# A nanobody against a bacterial nucleotidyltransferase domain-containing protein

The surface covered by the nanobody spanned two helices and an adjoining loop of the target, a bacterial nucleotidyltransferase domain-containing protein. It mixed hydrophobic patches with charged side chains and exposed backbone.

Target sequence: MPGIFFPSSSPRFADPGRTVAELKTLSSALGERNALIERICLFGSYAEGNACARSDADVLVVLSRDRRPVRERLEEFLLAFADAPVPVDVLVCTRSELDEARKEGNRFMNRAASGIDLYRRV

Starting nanobody: EVQLVESGGGLVQAGGSLRLFCAASGFTVSSYAIAWLRQAPGKRREWVALIASAGWTLYADSVKDRFTISRDNAKNTVSLQMNSLKPEDTAIYFCARYKVGEDPLWGQGTQVTVSS

The predicted pose of the binder on its target:
């Protein structure tokens, strides 16, 4: 294949394992700064080991409490993950909201909460 | 001195375009996430667009496909191209620097006014 070059300036795709490690570091820093964070869970393609170059990281943030509207919660955590090497799709809930969703048989929330722990408060 | 300075605001008719600039001093823009936020009178500040240090971008639904955030590392600036402007885009626009473990750094803002 003469004359075909892969551009050295191609968009960076972080190794999936390195991306997960960076997300763990970010999540630990977030948890240390915000006592309301109980858990941060990774789910979806990065947690299942099938992420590709275009994959977003899916993250569930579980708070002990939060009385703010959903939009305000999401904005805070979207900006908190802005230092990530890939885009992060953030879901935010309280412990009680998670418990209610699981009691109601919400399969999506059950899978999200059963992913890889990026952070868990001791 | 570490600071962000916004420029490029002004008065524009609905349907028009405007380009905002965020100039950084004392640090390298590519080392941080830079966001544009806006605040209309009597409303809370809301995020508009974000460019991560790694280069990926994200937009609020209200501006998606109309606004484009970009970074010029040679000039150490981030810009916001705003097309198809609407009166509801009227606000003071701020750029902000984000990094986990640090408090955000804010500029002073630039006024954008979209007349009908």
């Amino acid at each position: 294949m003469p004359g075909i070059f892969f551009p050295s300036s191609s968009p960076r795709f972080a190794d999936p394992g390195r991306t997960v490690a960076e997300l763990k570091t970010l999540s630990s820093a977030l948890g240390e700064r915000n006592a309301l964070i109980e858990r941060i869970c990774l789910f979806g393609s990065y947690a299942e080991g099938n992420a590709c170059a275009r994959s977003d990281a899916d993250v569930l943030v579980v708070l002990s409490r939060d009385r703010r509207p959903v939009r305000e919660r999401l904005e805070e955590f979207l900006l908190a993950f802005a230092d990530a090497p890939v885009p992060v799709d953030v879901l935010v809930c309280t412990r009680s909201e998670l418990d209610e969703a699981r009691k109601e048989g919400n399969r999506f929330m059950n899978r999200a909460a059963s992913g890889i722990d990026l952070y868990r408060r001791v | 001195e570490v600071q962000l300075v916004e420029s490029g605001g002004g008065l524009v008719q609905a349907g028009g375009s405007l380009r905002l600039f965020c100039a950084a001093s004392g640090f390298t823009v590519s080392s941080y996430a830079i966001a544009w936020l806006r605040q209309a009178p009597g409303k809370r500040r809301e995020w508009v667009a974000l460019i991560a240090s790694a280069g990926w971008t994200l937009y609020a639904d209200s501006v998606k496909d109309r606004f484009t955030i970009s970074r010029d590392n040679a000039k150490n600036t981030v810009s916001l191209q705003m097309n198809s402007l609407k009166p509801e885009d009227t606000a003071i626009y701020f750029c902000a620097r984000y990094k986990v473990g640090e408090d955000p750094l804010w500029g002073q803002g630039t006024q954008v006014t979209v007349s009908s």

Numbering runs sequentially along each chain, not by an antibody scheme. All structures and binding effects here were inferred by computation, and none was observed experimentally.

At the start, the nanobody's CDR3 met target L26, A29, L30 and R33 on one helix, L79 on the other and D83 in the loop. CDR2 covered L78 and the loop from A82 to P87, while the framework reached E72, E75 and L78. Each trial swapped nanobody residues in the template, the best design up to that point.

## Trial 1: L50W, A54G, V100F

Together, these swaps were predicted to be severely damaging. In CDR2, L50 had packed against target A82 and A54 against P85, while V100 in CDR3 had rested on L26, A29 and L30. The variant had no reliable pose, and neither the added bulk nor the lost methyl group could be singled out.

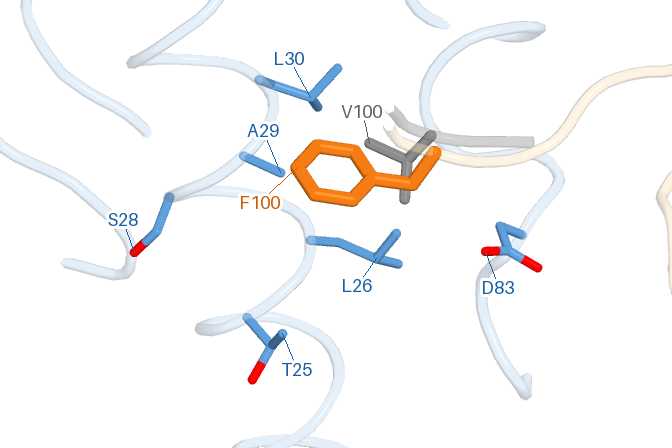
V100F overlaid on the earlier pose near target L26, A29 and L30, with the old side chain gray, the new one orange and target residues blue. Dashes in these pictures mark polar contacts in a single prediction; the text goes by what most predictions agree on, which may be fewer bonds.

## Trial 2: V100Y

This CDR3 swap was predicted to be tolerated, with little change. Tyrosine kept target A29 and L30, traded L26 for R33 and A80, and hydrogen-bonded to the L30 backbone. Its own backbone bonded to D83. Gains and losses apparently balanced, and the template kept valine.

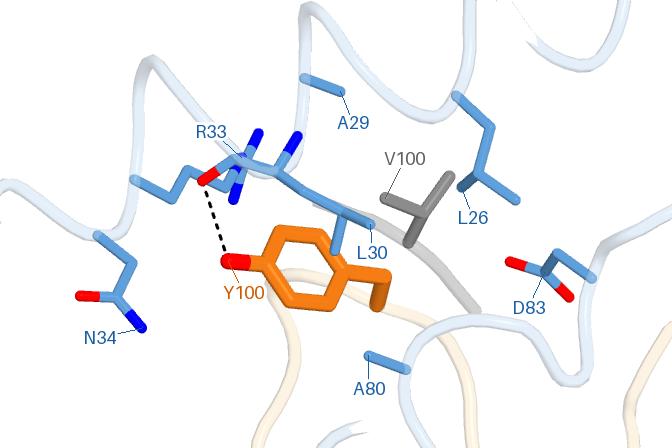
V100Y among target L26, A29, L30, R33, A80 and D83.

## Trial 3: Y98V

Predicted affinity fell sharply. Y98 in CDR3 had packed against target L79, and with valine the complex could not be modelled with confidence. The short, branched side chain may have been unable to reach that leucine.

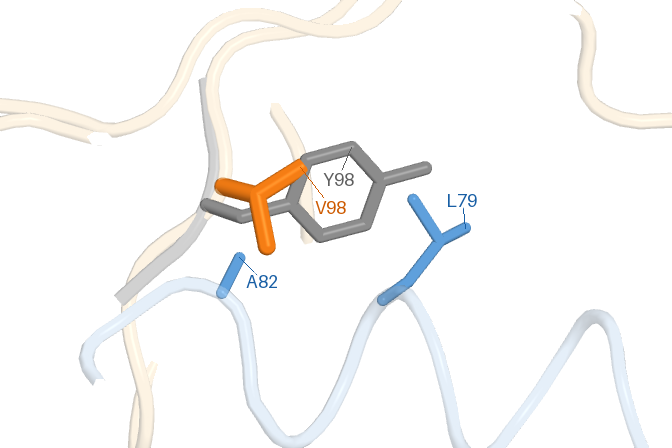
Y98V beside target L79 and A82.

## Trial 4: Y98L

The predicted effect was negative, though less so than with valine. Leucine offered a longer hydrophobic replacement for the ring against target L79, but again no dependable pose emerged. Greasiness alone seemed insufficient, so Y98 stayed.

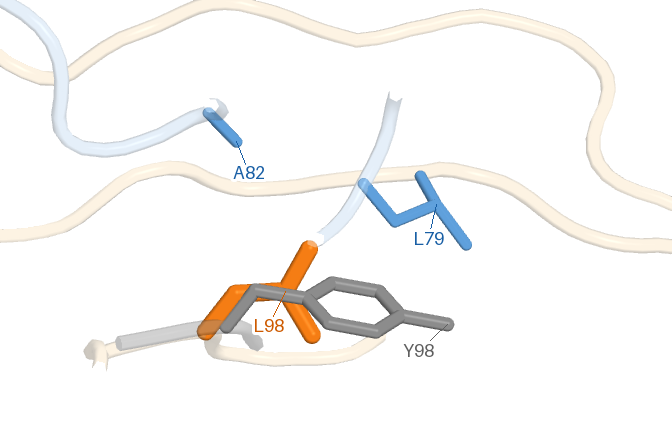
Y98L beside target L79 and A82.

## Trial 5: L58N, G101V, E102Q

Predicted affinity held about level. In CDR2, asparagine gave up most of L58's packing against target L78. In CDR3, V101 preserved the backbone hydrogen bond to R33, which Q102 only grazed, as E102 had. Elsewhere, nanobody E46 gained a salt bridge to target R71, and nanobody K99 packed against D83, perhaps offsetting the loss. The swaps were not kept.

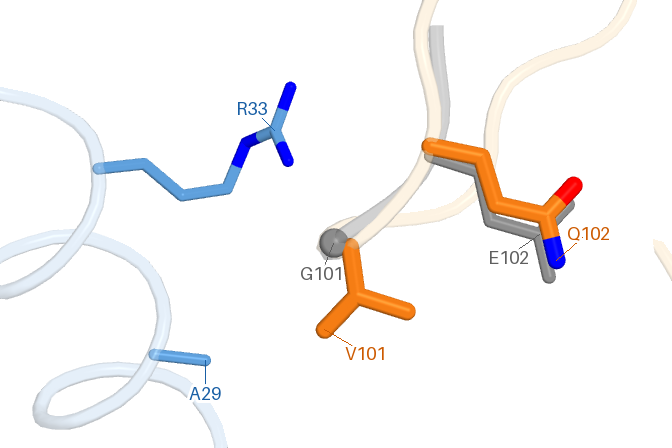
G101V and E102Q near target A29 and R33.

## Trial 6: L50M, A52I, G101Q

This combination was predicted to be highly damaging and yielded no trustworthy pose. L50 had leaned on target A82, A52 had brushed it, and the G101 backbone had bonded to R33. Crowding in CDR2 near A82 was a possible cause, but no swap was isolated.

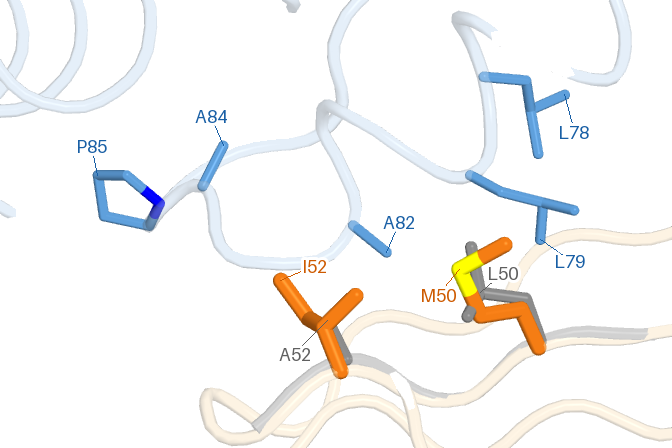
L50M and A52I overlaid on the earlier pose near target L78, L79 and A82.

## Trial 7: S53N, W56Y, L58R

Predicted affinity rose, and this CDR2 variant became the template. Y56 preserved tryptophan's hydrogen bonds to the backbone of target A84 and V86 and its packing on V86 and P87, while exchanging A82 for A84. R58 left L78, instead bonding to the V88 backbone and forming a salt bridge with D89. N53, like serine, only skimmed A82 and D83, and the bridge from nanobody E46 to target R71 reappeared.

Arginine's reach and positive charge plausibly suited the acidic strand, although the gain belonged to the swaps as a group.

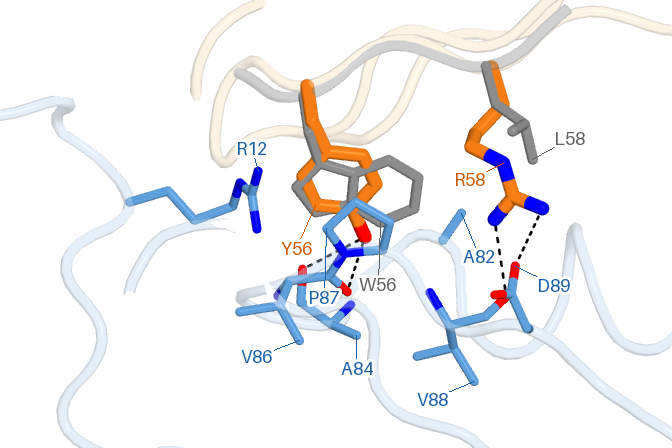
W56Y and L58R along target A84, V86, P87, V88 and D89.

## Trial 8: K99R, G101V, D103N

The predicted effect of these CDR3 swaps was strongly negative. R99 kept lysine's salt bridge to target D83 but lost its packing there. Neutral N103 reduced the salt bridge with R33 to a hydrogen bond. V101 retained its backbone bond to R33 and V100 gained one, but nanobody E46 lost target R71. Since G101V had been tolerated within trial 5, positions 99 and 103 were the likelier causes.

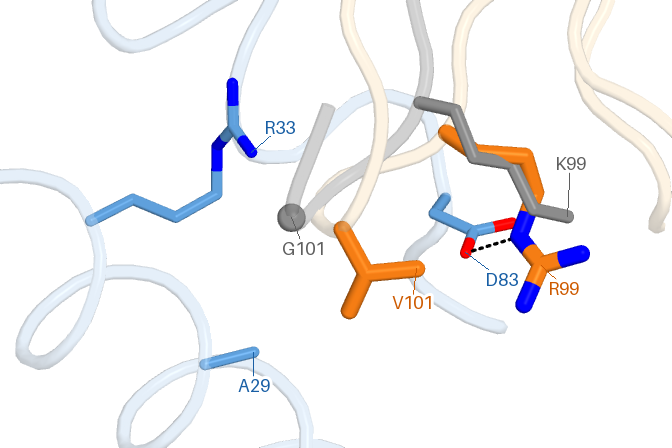
G101V and K99R near target A29, R33 and D83.

## Trial 9: A52L, R58H, Y98L

Predicted affinity dropped steeply, and the pose became uncertain. Histidine, shorter and mostly neutral, replaced the arginine that had held target V88 and D89, while leucine added bulk where A52 had grazed A82. Y98L removed the ring against L79 and had already been unfavorable alone, so the other swaps' shares remained unknown.

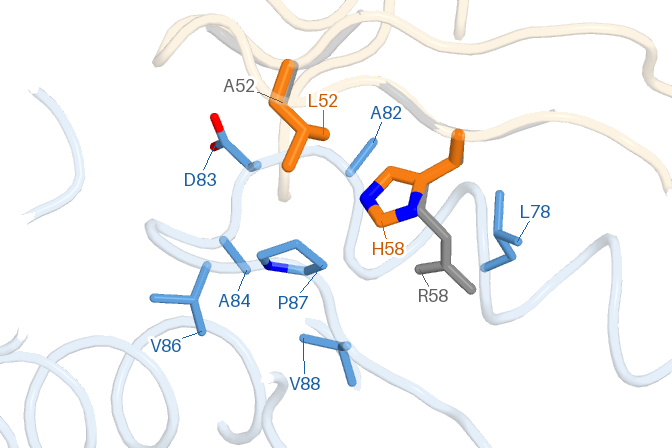
R58H and A52L overlaid on the earlier pose near target L78, A82 and V88.

## Trial 10: Y98D

Aspartate was predicted to be very damaging, leaving no credible pose. It put a small, charged group in place of a ring that had covered hydrophobic target L79. Taken with valine and leucine, this suggested a need for tyrosine's size or flat shape.

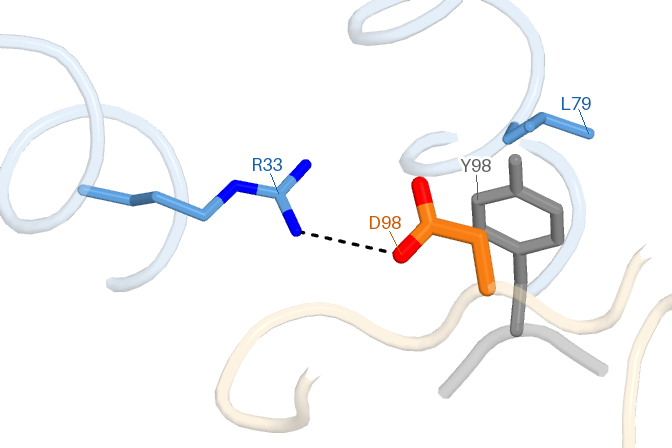
Y98D near target R33 and L79.

## Trial 11: Y56M

The predicted effect was large and negative. Y56 in CDR2 had hydrogen-bonded to the backbone of target A84 and V86 while packing on those residues and P87. Methionine gave no convincing pose, perhaps because it lacked the ring and hydrogen-bond donor that tyrosine and tryptophan shared.

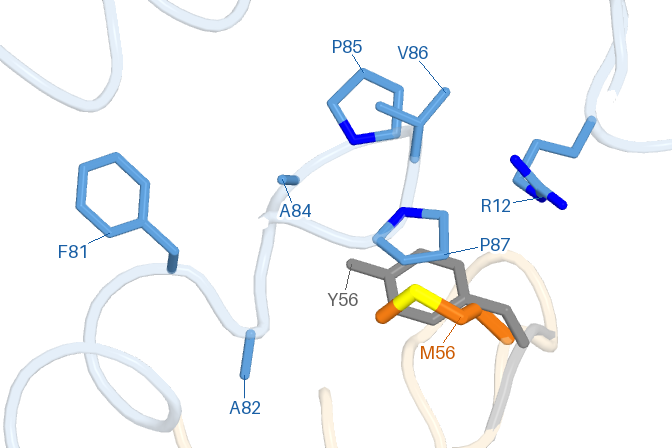
Y56M overlaid on the earlier pose beside target A84, V86 and P87.

## Trial 12: V100Y

On the current template, this swap was again predicted to be neutral. Valine had packed against target L26 and L30, whereas tyrosine lay against T25, L26, A29 and D83. The bridge between nanobody E46 and target R71 disappeared. The ring's different partners in trial 2 hinted at a patch with no single preferred fit, and valine remained.

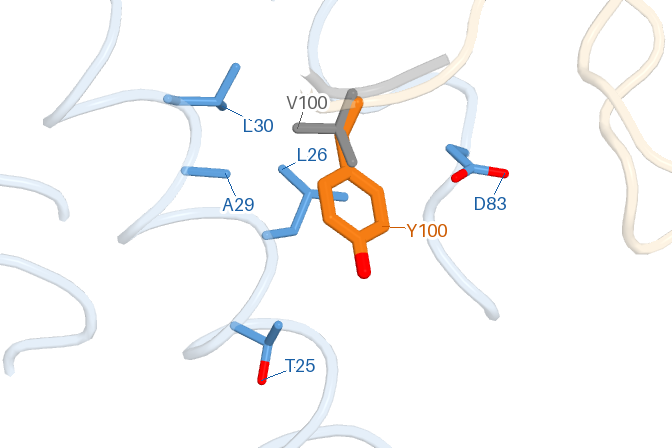
V100Y among target T25, L26, A29, L30 and D83.

## Trial 13: G101R

Arginine at this CDR3 position was predicted to be advantageous and entered the template. It kept glycine's backbone hydrogen bond to target R33 and added packing against A29. Neighboring V100 also gained A29 packing and a backbone bond to R33. With no new salt bridge from R101, the benefit probably came from its long aliphatic stem and a better-seated loop.

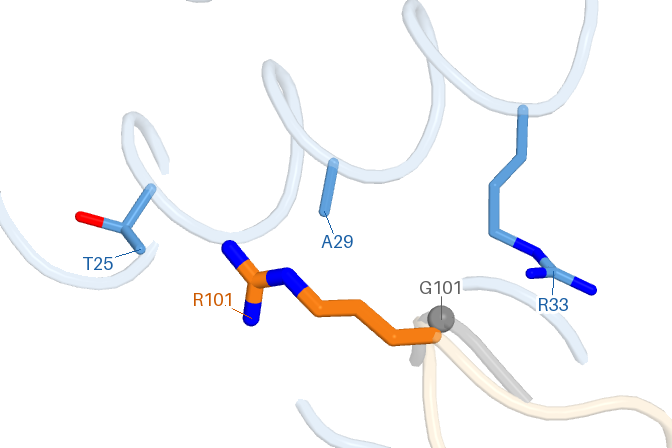
G101R beside target T25, A29 and R33.

## Trial 14: Y56I, V100D, R101D

Predicted affinity fell heavily, with no secure pose. Isoleucine lacked Y56's hydrogen-bond donor for the backbone of target A84 and V86. The aspartates brought charge to where V100 had covered L26, A29 and L30 and R101 had covered A29. Any of these mismatches could have contributed.

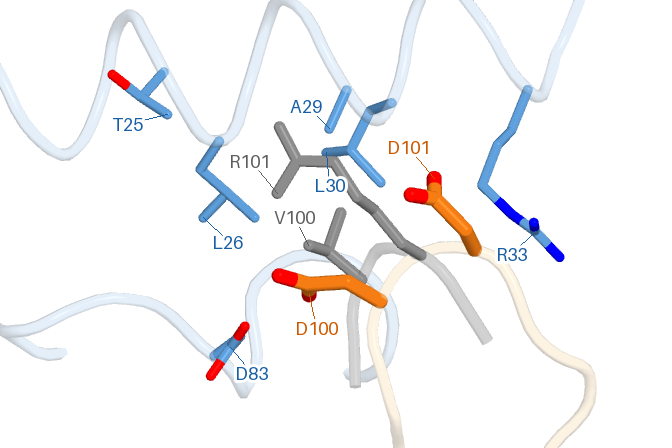
V100D and R101D overlaid on the earlier pose near target L26, A29, L30 and R33.

## Trial 15: A52G, V100K, R101G

These swaps had a markedly negative predicted effect, and the pose was unresolved. A52 had made only marginal contact with target A82. Lysine replaced the valine facing hydrophobic L26, A29 and L30, and R101G undid the favorable swap against A29. Extra glycines may also have loosened the loops, but the causes could not be separated.

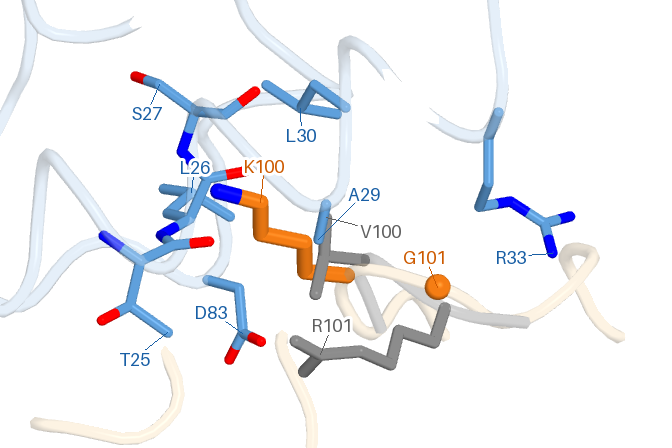
V100K and R101G overlaid on the earlier pose near target L26, A29, L30 and R33.

## Trial 16: N53F

This CDR2 swap was predicted to be damaging. In the current template, N53 hydrogen-bonded to target D83, whereas phenylalanine merely brushed A82 and D83. Nanobody A54 also lost its packing against P85, and a new bond from the V100 backbone to D83 did not compensate. A small polar side chain seemed better suited here.

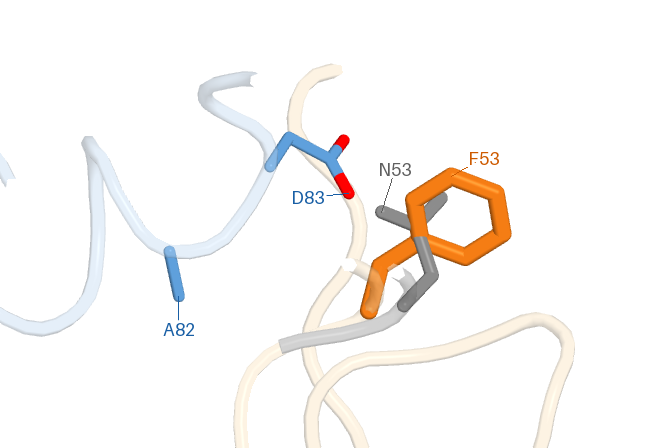
N53F beside target A82 and D83.

## The final design and what the target wants

The best design came from trial 13 and carried S53N, W56Y, L58R and G101R. Its predicted binding was far better than the start's, with moderate confidence in the modelled interface.

Final nanobody: EVQLVESGGGLVQAGGSLRLFCAASGFTVSSYAIAWLRQAPGKRREWVALIANAGYTRYADSVKDRFTISRDNAKNTVSLQMNSLKPEDTAIYFCARYKVREDPLWGQGTQVTVSS

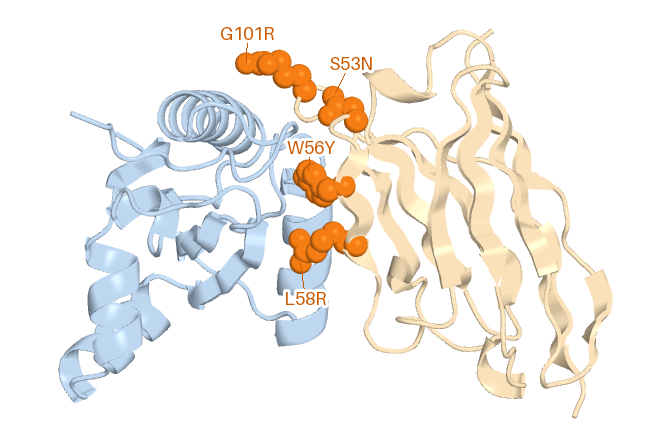
The final complex, with the target pale blue, the nanobody pale orange and side chains differing from the start as orange spheres.

Along the target's loop and strand, the predictions favored a small polar residue at nanobody position 53 near D83, an aromatic hydrogen-bond donor at 56 for the A84 and V86 backbone, and, as part of a combined swap, arginine at 58 for V88 and D89.

In CDR3, they favored tyrosine at 98 against target L79, valine or tyrosine at 100 on the L26, A29 and L30 patch, and arginine at 101 against A29. Nanobody K99 and D103 supplied opposite charges to target D83 and R33. Framework R44 paired with E72, and W47 covered E75, L78 and L79, though neither was varied.

The clearest things to avoid were losing the ring at 56 or 98 and placing phenylalanine at 53. Changes at 50 and 52, charge at 100, and replacing K99 and D103 also accompanied large predicted losses, but only in combinations, so those warnings were less certain.